# Mutations in a minibinder against a DUF306 domain-containing protein

The target is a DUF306 domain-containing protein from Flavobacteriales.

Target sequence: MKNLFLSISAALILASCGTMSSPSASKVGKSQPSLANTKWTLADNVKGKIPTLNIEGEKITGNAGCNNYFGTVQLDAATGNFAAGQMGSTRMACDNMNVEQNFMDMMGKANKYVISGNTLELYKDNLLLLKFNKSE

Starting binder sequence: MLEKLIEALKKEALELLKELGEENLEVKVEYDEEKNELKIIFESKSGIKFTFIFKDGKLKYMEIEFPEKFADILDAEGTQKFFDGVLKIVKEFQ

Folding the sequences together gives this model.
Amino acid sequence: MKNLFLSISAALILASCGTMSSPSASKVGKSQPSLANTKWTLADNVKGKIPTLNIEGEKITGNAGCNNYFGTVQLDAATGNFAAGQMGSTRMACDNMNVEQNFMDMMGKANKYVISGNTLELYKDNLLLLKFNKSE
Amino acid sequence: MLEKLIEALKKEALELLKELGEENLEVKVEYDEEKNELKIIFESKSGIKFTFIFKDGKLKYMEIEFPEKFADILDAEGTQKFFDGVLKIVKEFQ
Repeated sequence: MKNLFLSISAALILASCGTMSSPSASKVGKSQPSLANTKWTLADNVKGKIPTLNIEGEKITGNAGCNNYFGTVQLDAATGNFAAGQMGSTRMACDNMNVEQNFMDMMGKANKYVISGNTLELYKDNLLLLKFNKSE
Repeated sequence: MLEKLIEALKKEALELLKELGEENLEVKVEYDEEKNELKIIFESKSGIKFTFIFKDGKLKYMEIEFPEKFADILDAEGTQKFFDGVLKIVKEFQ
């Protein structure tokens, strides 16, 4: 009975997405397009400079709002895995430090990604953390 | 070997700062026994500060704190090269 309810709940979620037009979280954990060698800009308008995410091989770089950041990343397109590893950043004092702190915190928590067209979403399990538009 | 690691990291930091004419960095080392966390700090006379945080013997995080007037010199490309150099150095000590 418990396992049957979990299966029914998953099927109902997929059916509801078909009628409600919300394509995001139902794709978490499924095969995704490659994230390698792509460039992204945070979709939200924030105060100051808009954070970016650039992926080259097993490295990520970008701007977190004011400061530049750099890190390692583990990616697996077969399961949509995204895991930031060793991280570094510059630290200038900036008016939008809360934007930067939130962005870097979400990047460190993410474990899954979903690409839909020109949109990238980073998740912690099924919780959406960050949404990006493709740069260029 | 901590001393060799510190010297290698210091050399990398001075290479980043060579256009500023920095020839020396003050070194501080802090160790938190409860967290098994090692912090290595370099500070230049011009106010540029490097922090390297190792947890359980692995580089977890690093940062370069600097006054905004150095932003054009400590740009994305230069600081990325520095970070890549640091990752190469710490890999040799694993």

All structures and binding changes described here come from computational prediction, not from laboratory measurement.

## Trial 1

The starting binder, the first baseline, receives F66→I in strand 4 and Q80→G in helix 2. F66 rests against target T90 and M92, and Q80 against target T61 and F70. The variant is predicted to bind more weakly and is discarded. It cannot be placed reliably on the target, perhaps because both mutations remove packing surface and glycine can loosen a helix.

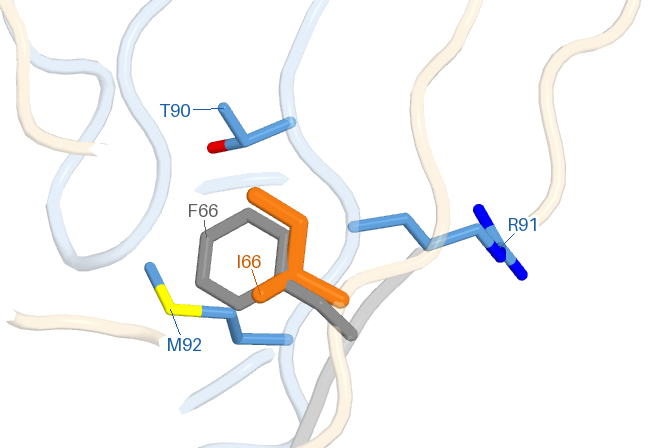
F66→I beside target T90, R91 and M92, with the old side chain gray, the new one orange and target residues blue. The close-ups each come from a single predicted structure, whose polar contacts are dashed; the text follows the consensus of the predictions, so the two can differ.

## Trial 2

Y61→K and E65→D both alter binder strand 4. Y61 covers target M87 and G88 and hydrogen-bonds to S89, while binder E65 lies against target R91. The pair is predicted to strengthen binding and enters the baseline. D65 forms a salt bridge with target R91, binder M62 gains contact with target G88, and K61 only grazes target M87. The added charge pairing may contribute, although neither mutation is tested alone.

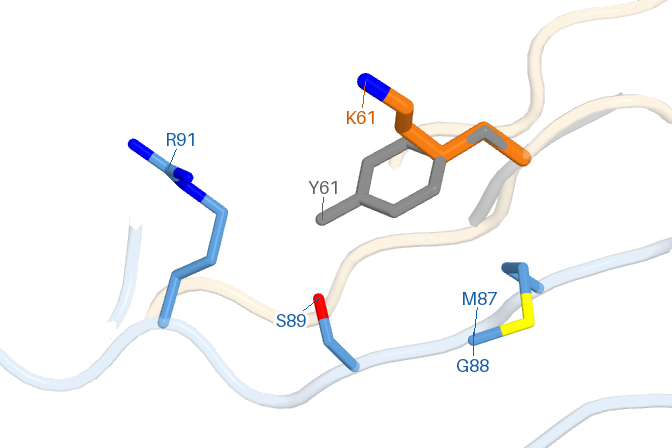
Y61→K with target M87, G88, S89 and R91.

## Trial 3

K61→D in strand 4 accompanies L74→F in a binder loop. The old residues lightly touch target M87 and T90, respectively. This variant is expected to be a much weaker binder and is dropped. D61 brushes target M87 and G88, and F74 brushes target N68 and T90. Such marginal contacts do not explain the loss.

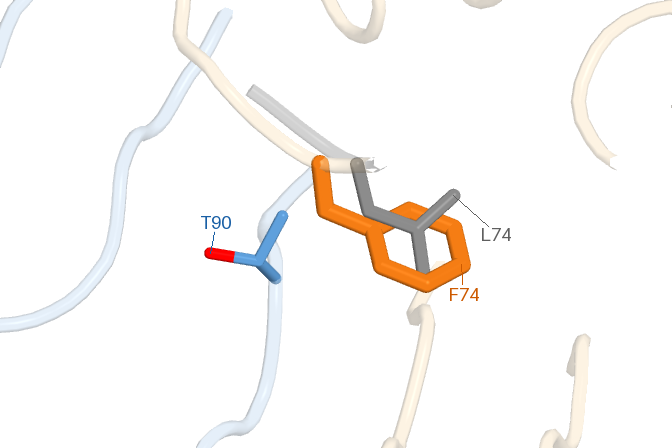
L74→F near target T90.

## Trial 4

Binder helix 2 receives A76→Q and D84→E. A76 sits against target N68, and D84 forms a salt bridge with target K59. The mutations are predicted to be harmless but bring no gain, so the baseline stands. Both contacts persist, suggesting room for these longer polar side chains.

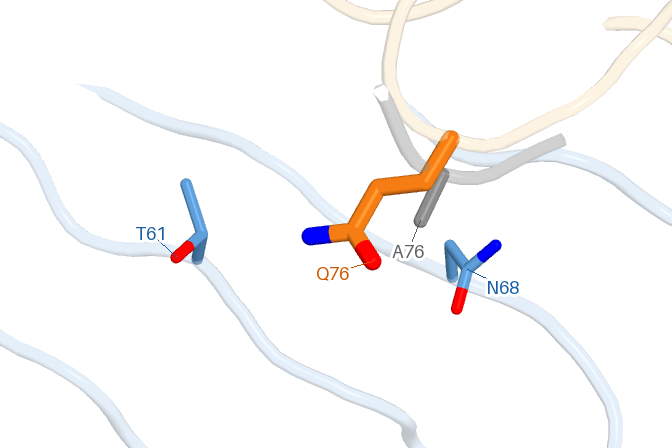
A76→Q with target T61 and N68.

## Trial 5

D65→E lengthens the strand 4 acid paired with target R91, and L87→N replaces a helix 2 residue resting on target Q86. Together they are expected to reduce affinity sharply, and neither is kept. No dependable bound arrangement emerges. Because the starting binder docks with E65, the likelier cause is the polar asparagine replacing a hydrophobic side chain.

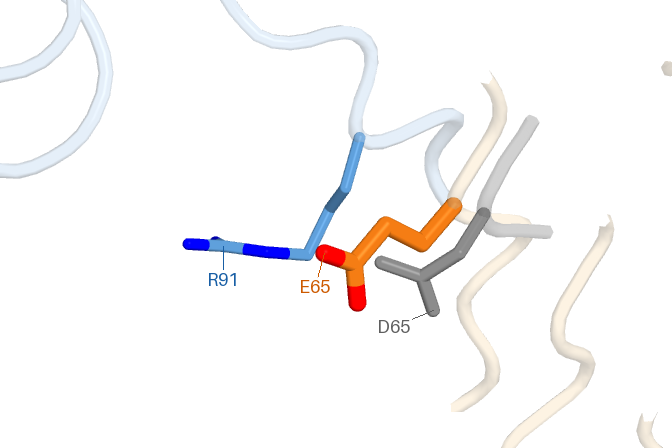
D65→E beside target R91.

## Trial 6

This trial combines D65→W in strand 4 with A76→Y and V90→H in helix 2. D65 pairs with target R91, A76 touches target N68, and binder V90 has no consistent partner. Binding is predicted to weaken, leaving the baseline in place. Y76 hydrogen-bonds to target T61 and contacts N68 and F70, while H90 skims target Q86. W65 still meets target R91 but cannot form a salt bridge. The new contacts may not offset that loss or the cost of accommodating bulkier residues.

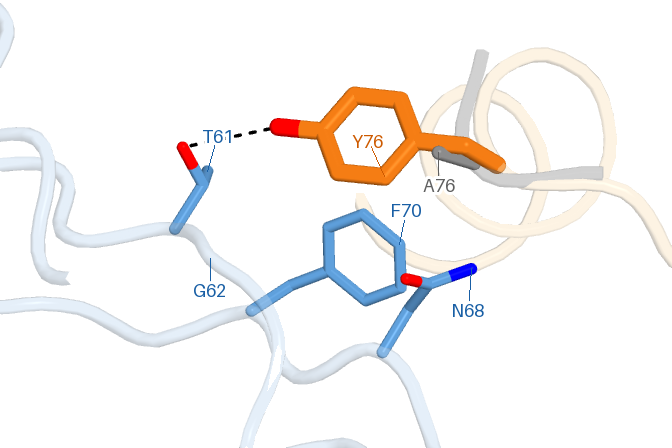
A76→Y among target T61, G62, N68 and F70.

## Trial 7

E63→T replaces a strand 4 residue salt-bridged to target R91, and A76→L enlarges the helix 2 residue facing target N68. The combination is predicted to be very harmful and is set aside. T63 now contacts target M87, and L76 contacts target K59 and F70. The change of partners suggests that the binder has shifted, possibly because leucine fits poorly beside target N68.

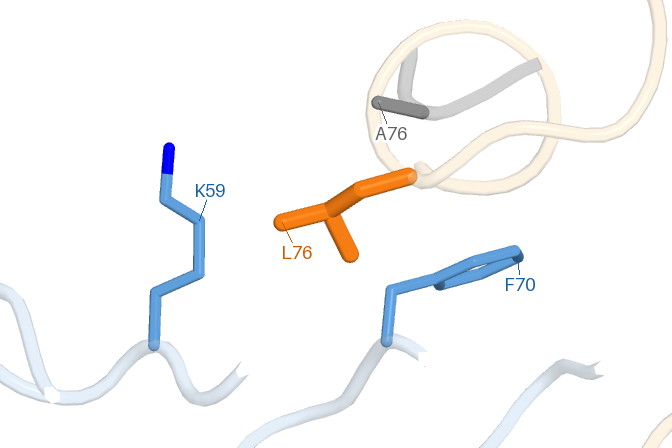
A76→L with target K59 and F70, the old binder superimposed on the new pose.

## Trial 8

F83→W and D84→N change neighbors in binder helix 2. F83 lies across target F70, G71, Q86, M87 and G88, while D84 pairs with target K59. Predicted affinity is essentially unchanged, and the baseline is retained. W83 covers the same patch, whereas N84 hardly reaches target K59. The target's two glycines probably leave a flat surface that accepts either aromatic ring.

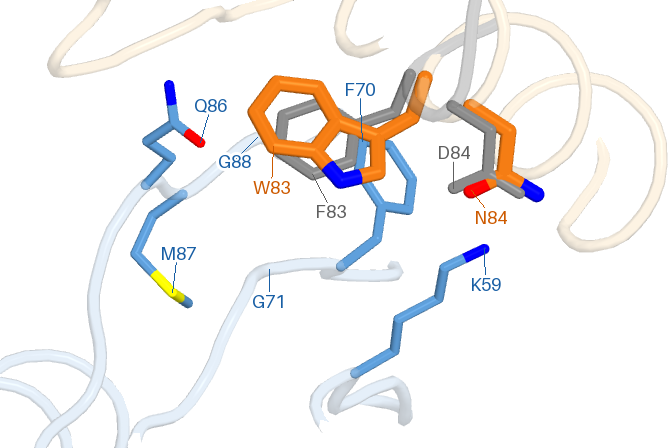
F83→W and D84→N with target K59, F70, G71 and Q86 to G88.

## Trial 9

Binder strand 4 takes two valines, E63→V and F66→V. E63 forms a salt bridge with target R91, and F66 leans on target T90 and M92. The variant is predicted to bind far more weakly and is not adopted. V63 touches target R91 without charge pairing. V66 contacts target T90 and makes a backbone hydrogen bond with R91, but no longer reaches M92. Lost aromatic packing, the lost charge or both could be responsible.

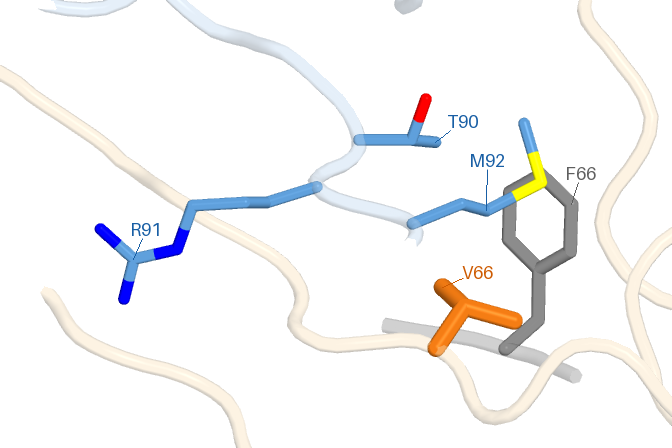
F66→V with target T90, R91 and M92.

## Trial 10

The binder mutations are L59→F in strand 4, D75→N in a loop and Q80→E in helix 2. L59 grazes target Q86, D75 has no lasting target contact, and Q80 rests on target F70. The result is expected to be a stronger binder and becomes the baseline. F59 lies against target Q86 and hydrogen-bonds to it through the binder backbone. E80 keeps target F70 and adds a salt bridge to target K59, while N75 remains without a steady partner. Better packing and charge pairing plausibly help, but their contributions cannot be separated.

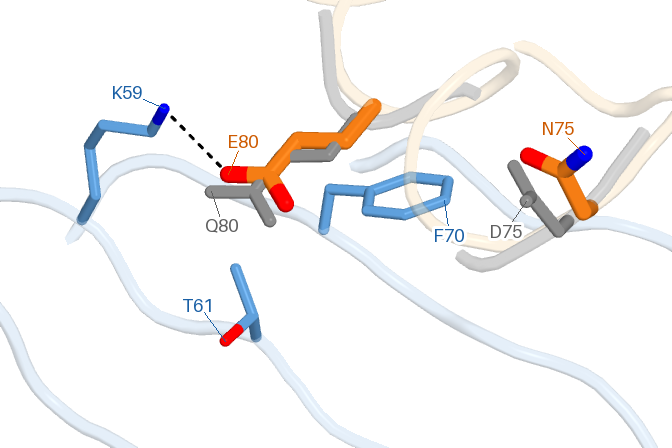
Q80→E and D75→N with target K59, T61 and F70.

## Trial 11

M62→W and E63→I in strand 4 join E80→D in helix 2. M62 shares backbone hydrogen bonds with target M87 and S89 and touches G88. E63 pairs with target R91, and E80 engages target K59 and F70. Binding is predicted to stay about the same, so none is carried forward. W62 keeps the backbone pairing and extends to target F70, D80 preserves both contacts, and I63 touches target R91 without a salt bridge. The tryptophan's extra packing may balance the missing charge pair.

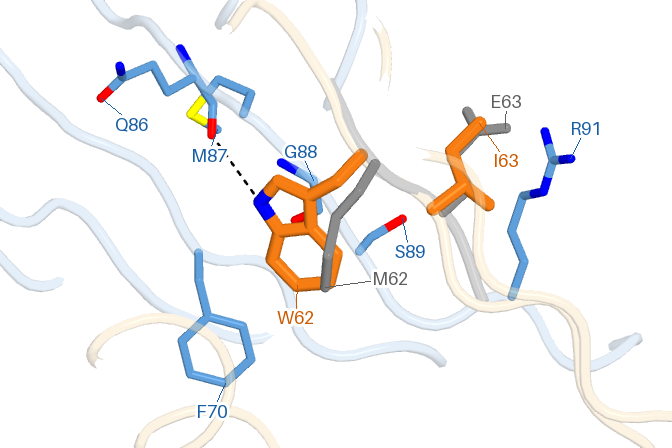
M62→W and E63→I with target F70, Q86 to S89 and R91.

## Trial 12

D65→E, E68→A and D84→N alter binder acids in strand 4, a loop and helix 2. D65 and D84 form salt bridges with target R91 and K59, respectively, and E68 rests on target M92. The set is predicted to be harmless, though it does not displace the baseline. Both bridges disappear, as does that of binder E80, and A68 scarcely touches target M92. Compensation may come from N84 hydrogen-bonding to target K59 and binder A71 settling against target M92.

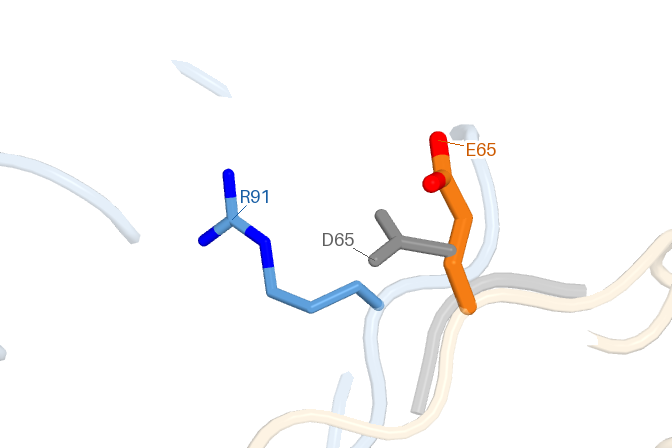
D65→E next to target R91.

## Trial 13

K60→E and D65→E in strand 4 are combined with L87→F in helix 2. The K60 backbone bonds to that of target M87, D65 pairs with target R91, and L87 touches target Q86. A large drop in affinity is expected, and the variant is rejected. E60 loses the backbone bond and E65 the salt bridge. Binder F87 spreads over target F70, G71, Q86 and M87, while binder A76 and T79 lose their packing. The larger ring may tilt the helix, a cost that new hydrogen bonds from binder N75 apparently do not repay.

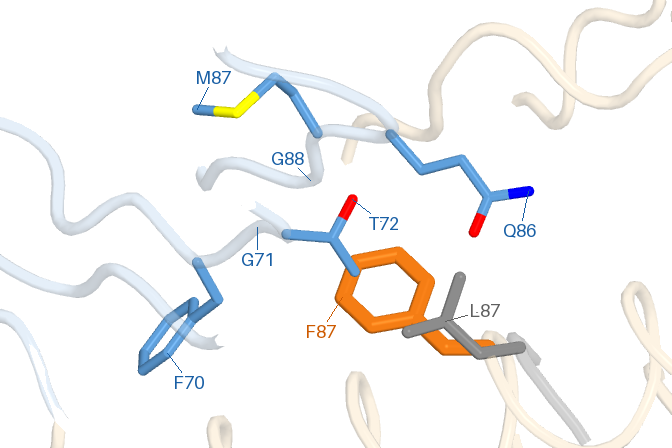
L87→F with target F70 to T72 and Q86 to G88.

## Trial 14

F59→M, I64→V and F66→I all lie in binder strand 4. F59 engages target Q86, I64 shares backbone bonds with target S89 and R91, and F66 contacts target T90 to M92. These mutations are predicted to weaken binding greatly and are not kept. V64 and I66 retain their partners, but M59 only skims target Q86, and binder K60 loses its backbone bond to target M87. The strand pairing may fray at that end, although F66→I also appears in the weaker predicted binder of trial 1.

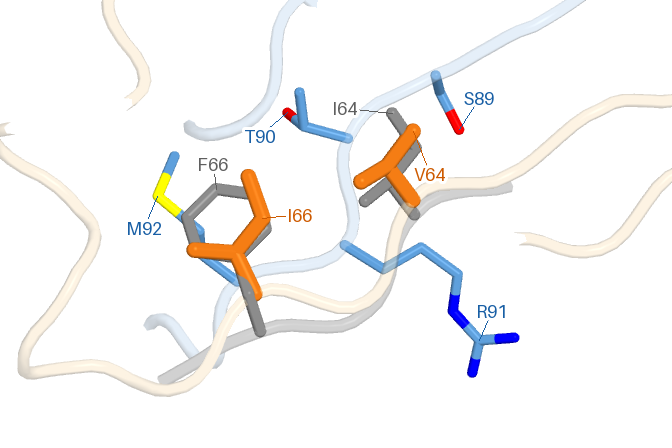
F66→I and I64→V along target S89 to M92.

## Trial 15

F66→I in strand 4 is now tested with E80→D and F83→L in helix 2. F66 lies on target T90 and M92, E80 on target K59 and F70, and F83 on target F70, G71, M87 and G88. The variant is expected to be a far weaker binder, so the baseline holds. Its position on the target is uncertain. Since E80→D is tolerated in trial 11, the removal of two aromatic rings is the more probable cause.

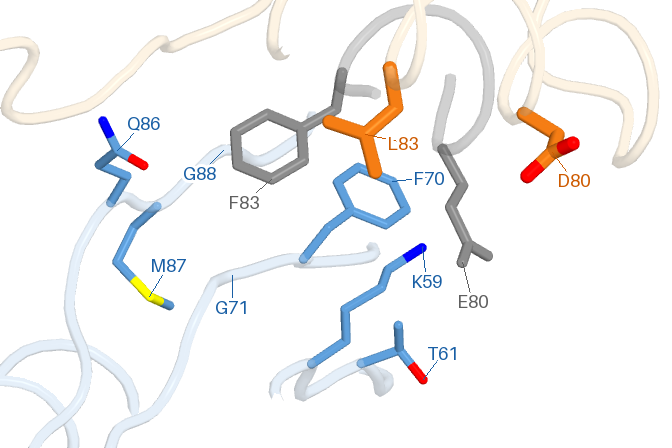
F83→L and E80→D near target K59, F70, M87 and G88, the variant superimposed on the earlier design's pose.

## Trial 16

F59→Y and K61→I in strand 4 accompany E68→F in a binder loop. F59 contacts target Q86, K61 grazes target M87, and E68 touches target M92. The three are predicted to be strongly harmful together and are discarded. With no trustworthy model of the complex, contacts cannot show whether the added hydroxyl or the two charged-to-hydrophobic swaps matter more.

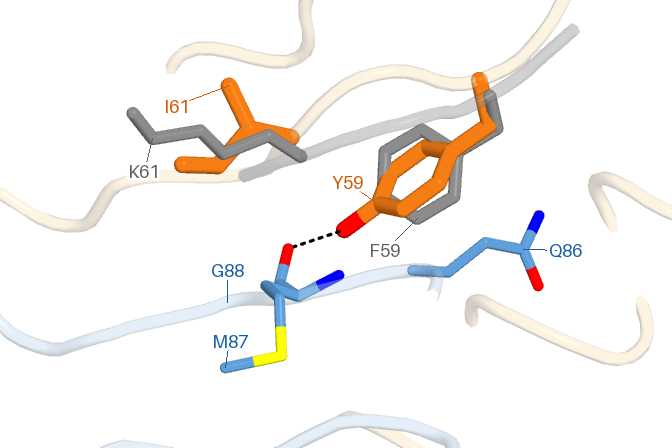
F59→Y and K61→I with target Q86, M87 and G88.

## Trial 17

I64→D changes a strand 4 residue whose backbone pairs with target S89 and R91, and A76→L changes the helix 2 contact with target N68. Binding is predicted to be much weaker, and the baseline remains. The binder finds no well-defined placement. Aspartate favors strands poorly and may disrupt the pairing, but A76→L, shared with trial 7, is also suspect.

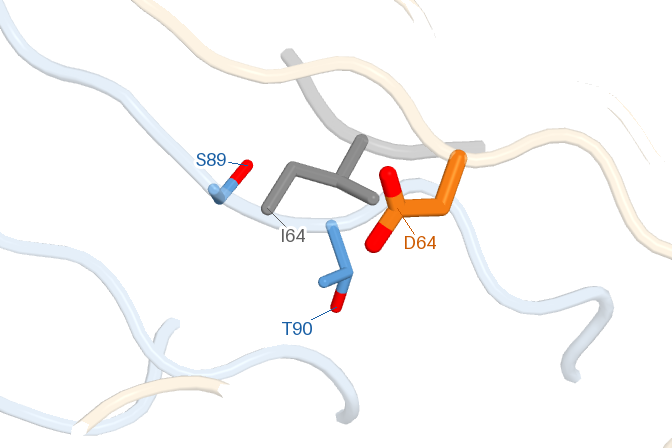
I64→D beside target S89 and T90.

## Trial 18

Binder helix 2 receives E80→R, F83→M and L87→F. E80 pairs with target K59, F83 covers the patch around target F70 and G88, and L87 touches target Q86. The mutations are expected to reduce affinity substantially and are dropped. R80 bridges to target E56 instead, M83 contacts target F70, G88 and S89, and F87 spreads onto target F70, G71 and M87. As in trial 13, binder A76 and T79 lose contacts, again suggesting a displaced helix.

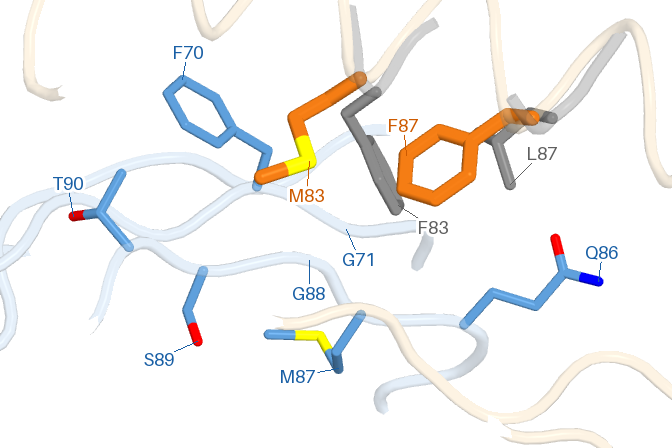
F83→M and L87→F with target F70, G71 and Q86 to T90.

## Resulting design and target preferences

The best design is that of trial 10, carrying L59→F, Y61→K, E65→D, D75→N and Q80→E. It is predicted to bind much more tightly than the starting binder, with a confidently modelled interface.

Final binder sequence: MLEKLIEALKKEALELLKELGEENLEVKVEYDEEKNELKIIFESKSGIKFTFIFKDGKFKKMEIDFPEKFADILNAEGTEKFFDGVLKIVKEFQ

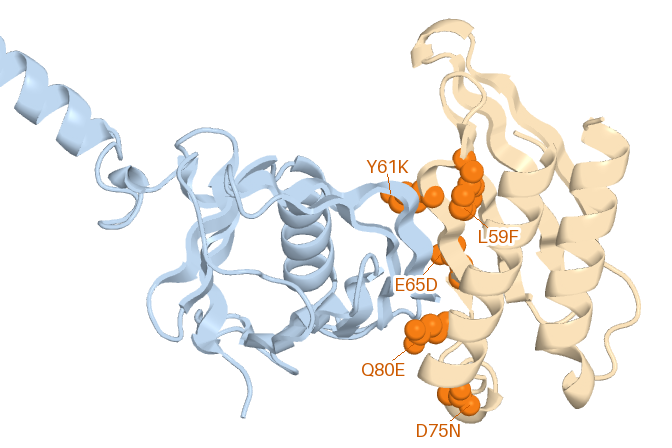
The final complex, with the target pale blue, the binder pale orange and side chains that differ from the start as orange spheres.

The predictions favor a binder strand that pairs with target M87, S89 and R91 through the backbone at binder positions 60, 62, 64 and 66, alongside a helix covering target F70. Because mutations are always combined, preferences at single positions are inferences. Aromatic residues appear to suit binder position 59 against target Q86, position 66 against target T90 and M92, and position 83, where tryptophan is also tolerated, over target G71 and G88. Acids at binder 63 and 65 complement target R91, and those at 80 and 84 complement target K59, although some bridges can be traded for other contacts.

The predictions also favor keeping binder T79 and L87, with alanine or glutamine at 76. They disfavor combinations that replace F66 or F83 with a non-aromatic residue, put leucine or tyrosine at 76, put phenylalanine or asparagine at 87, or introduce acids at 60, 61 or 64.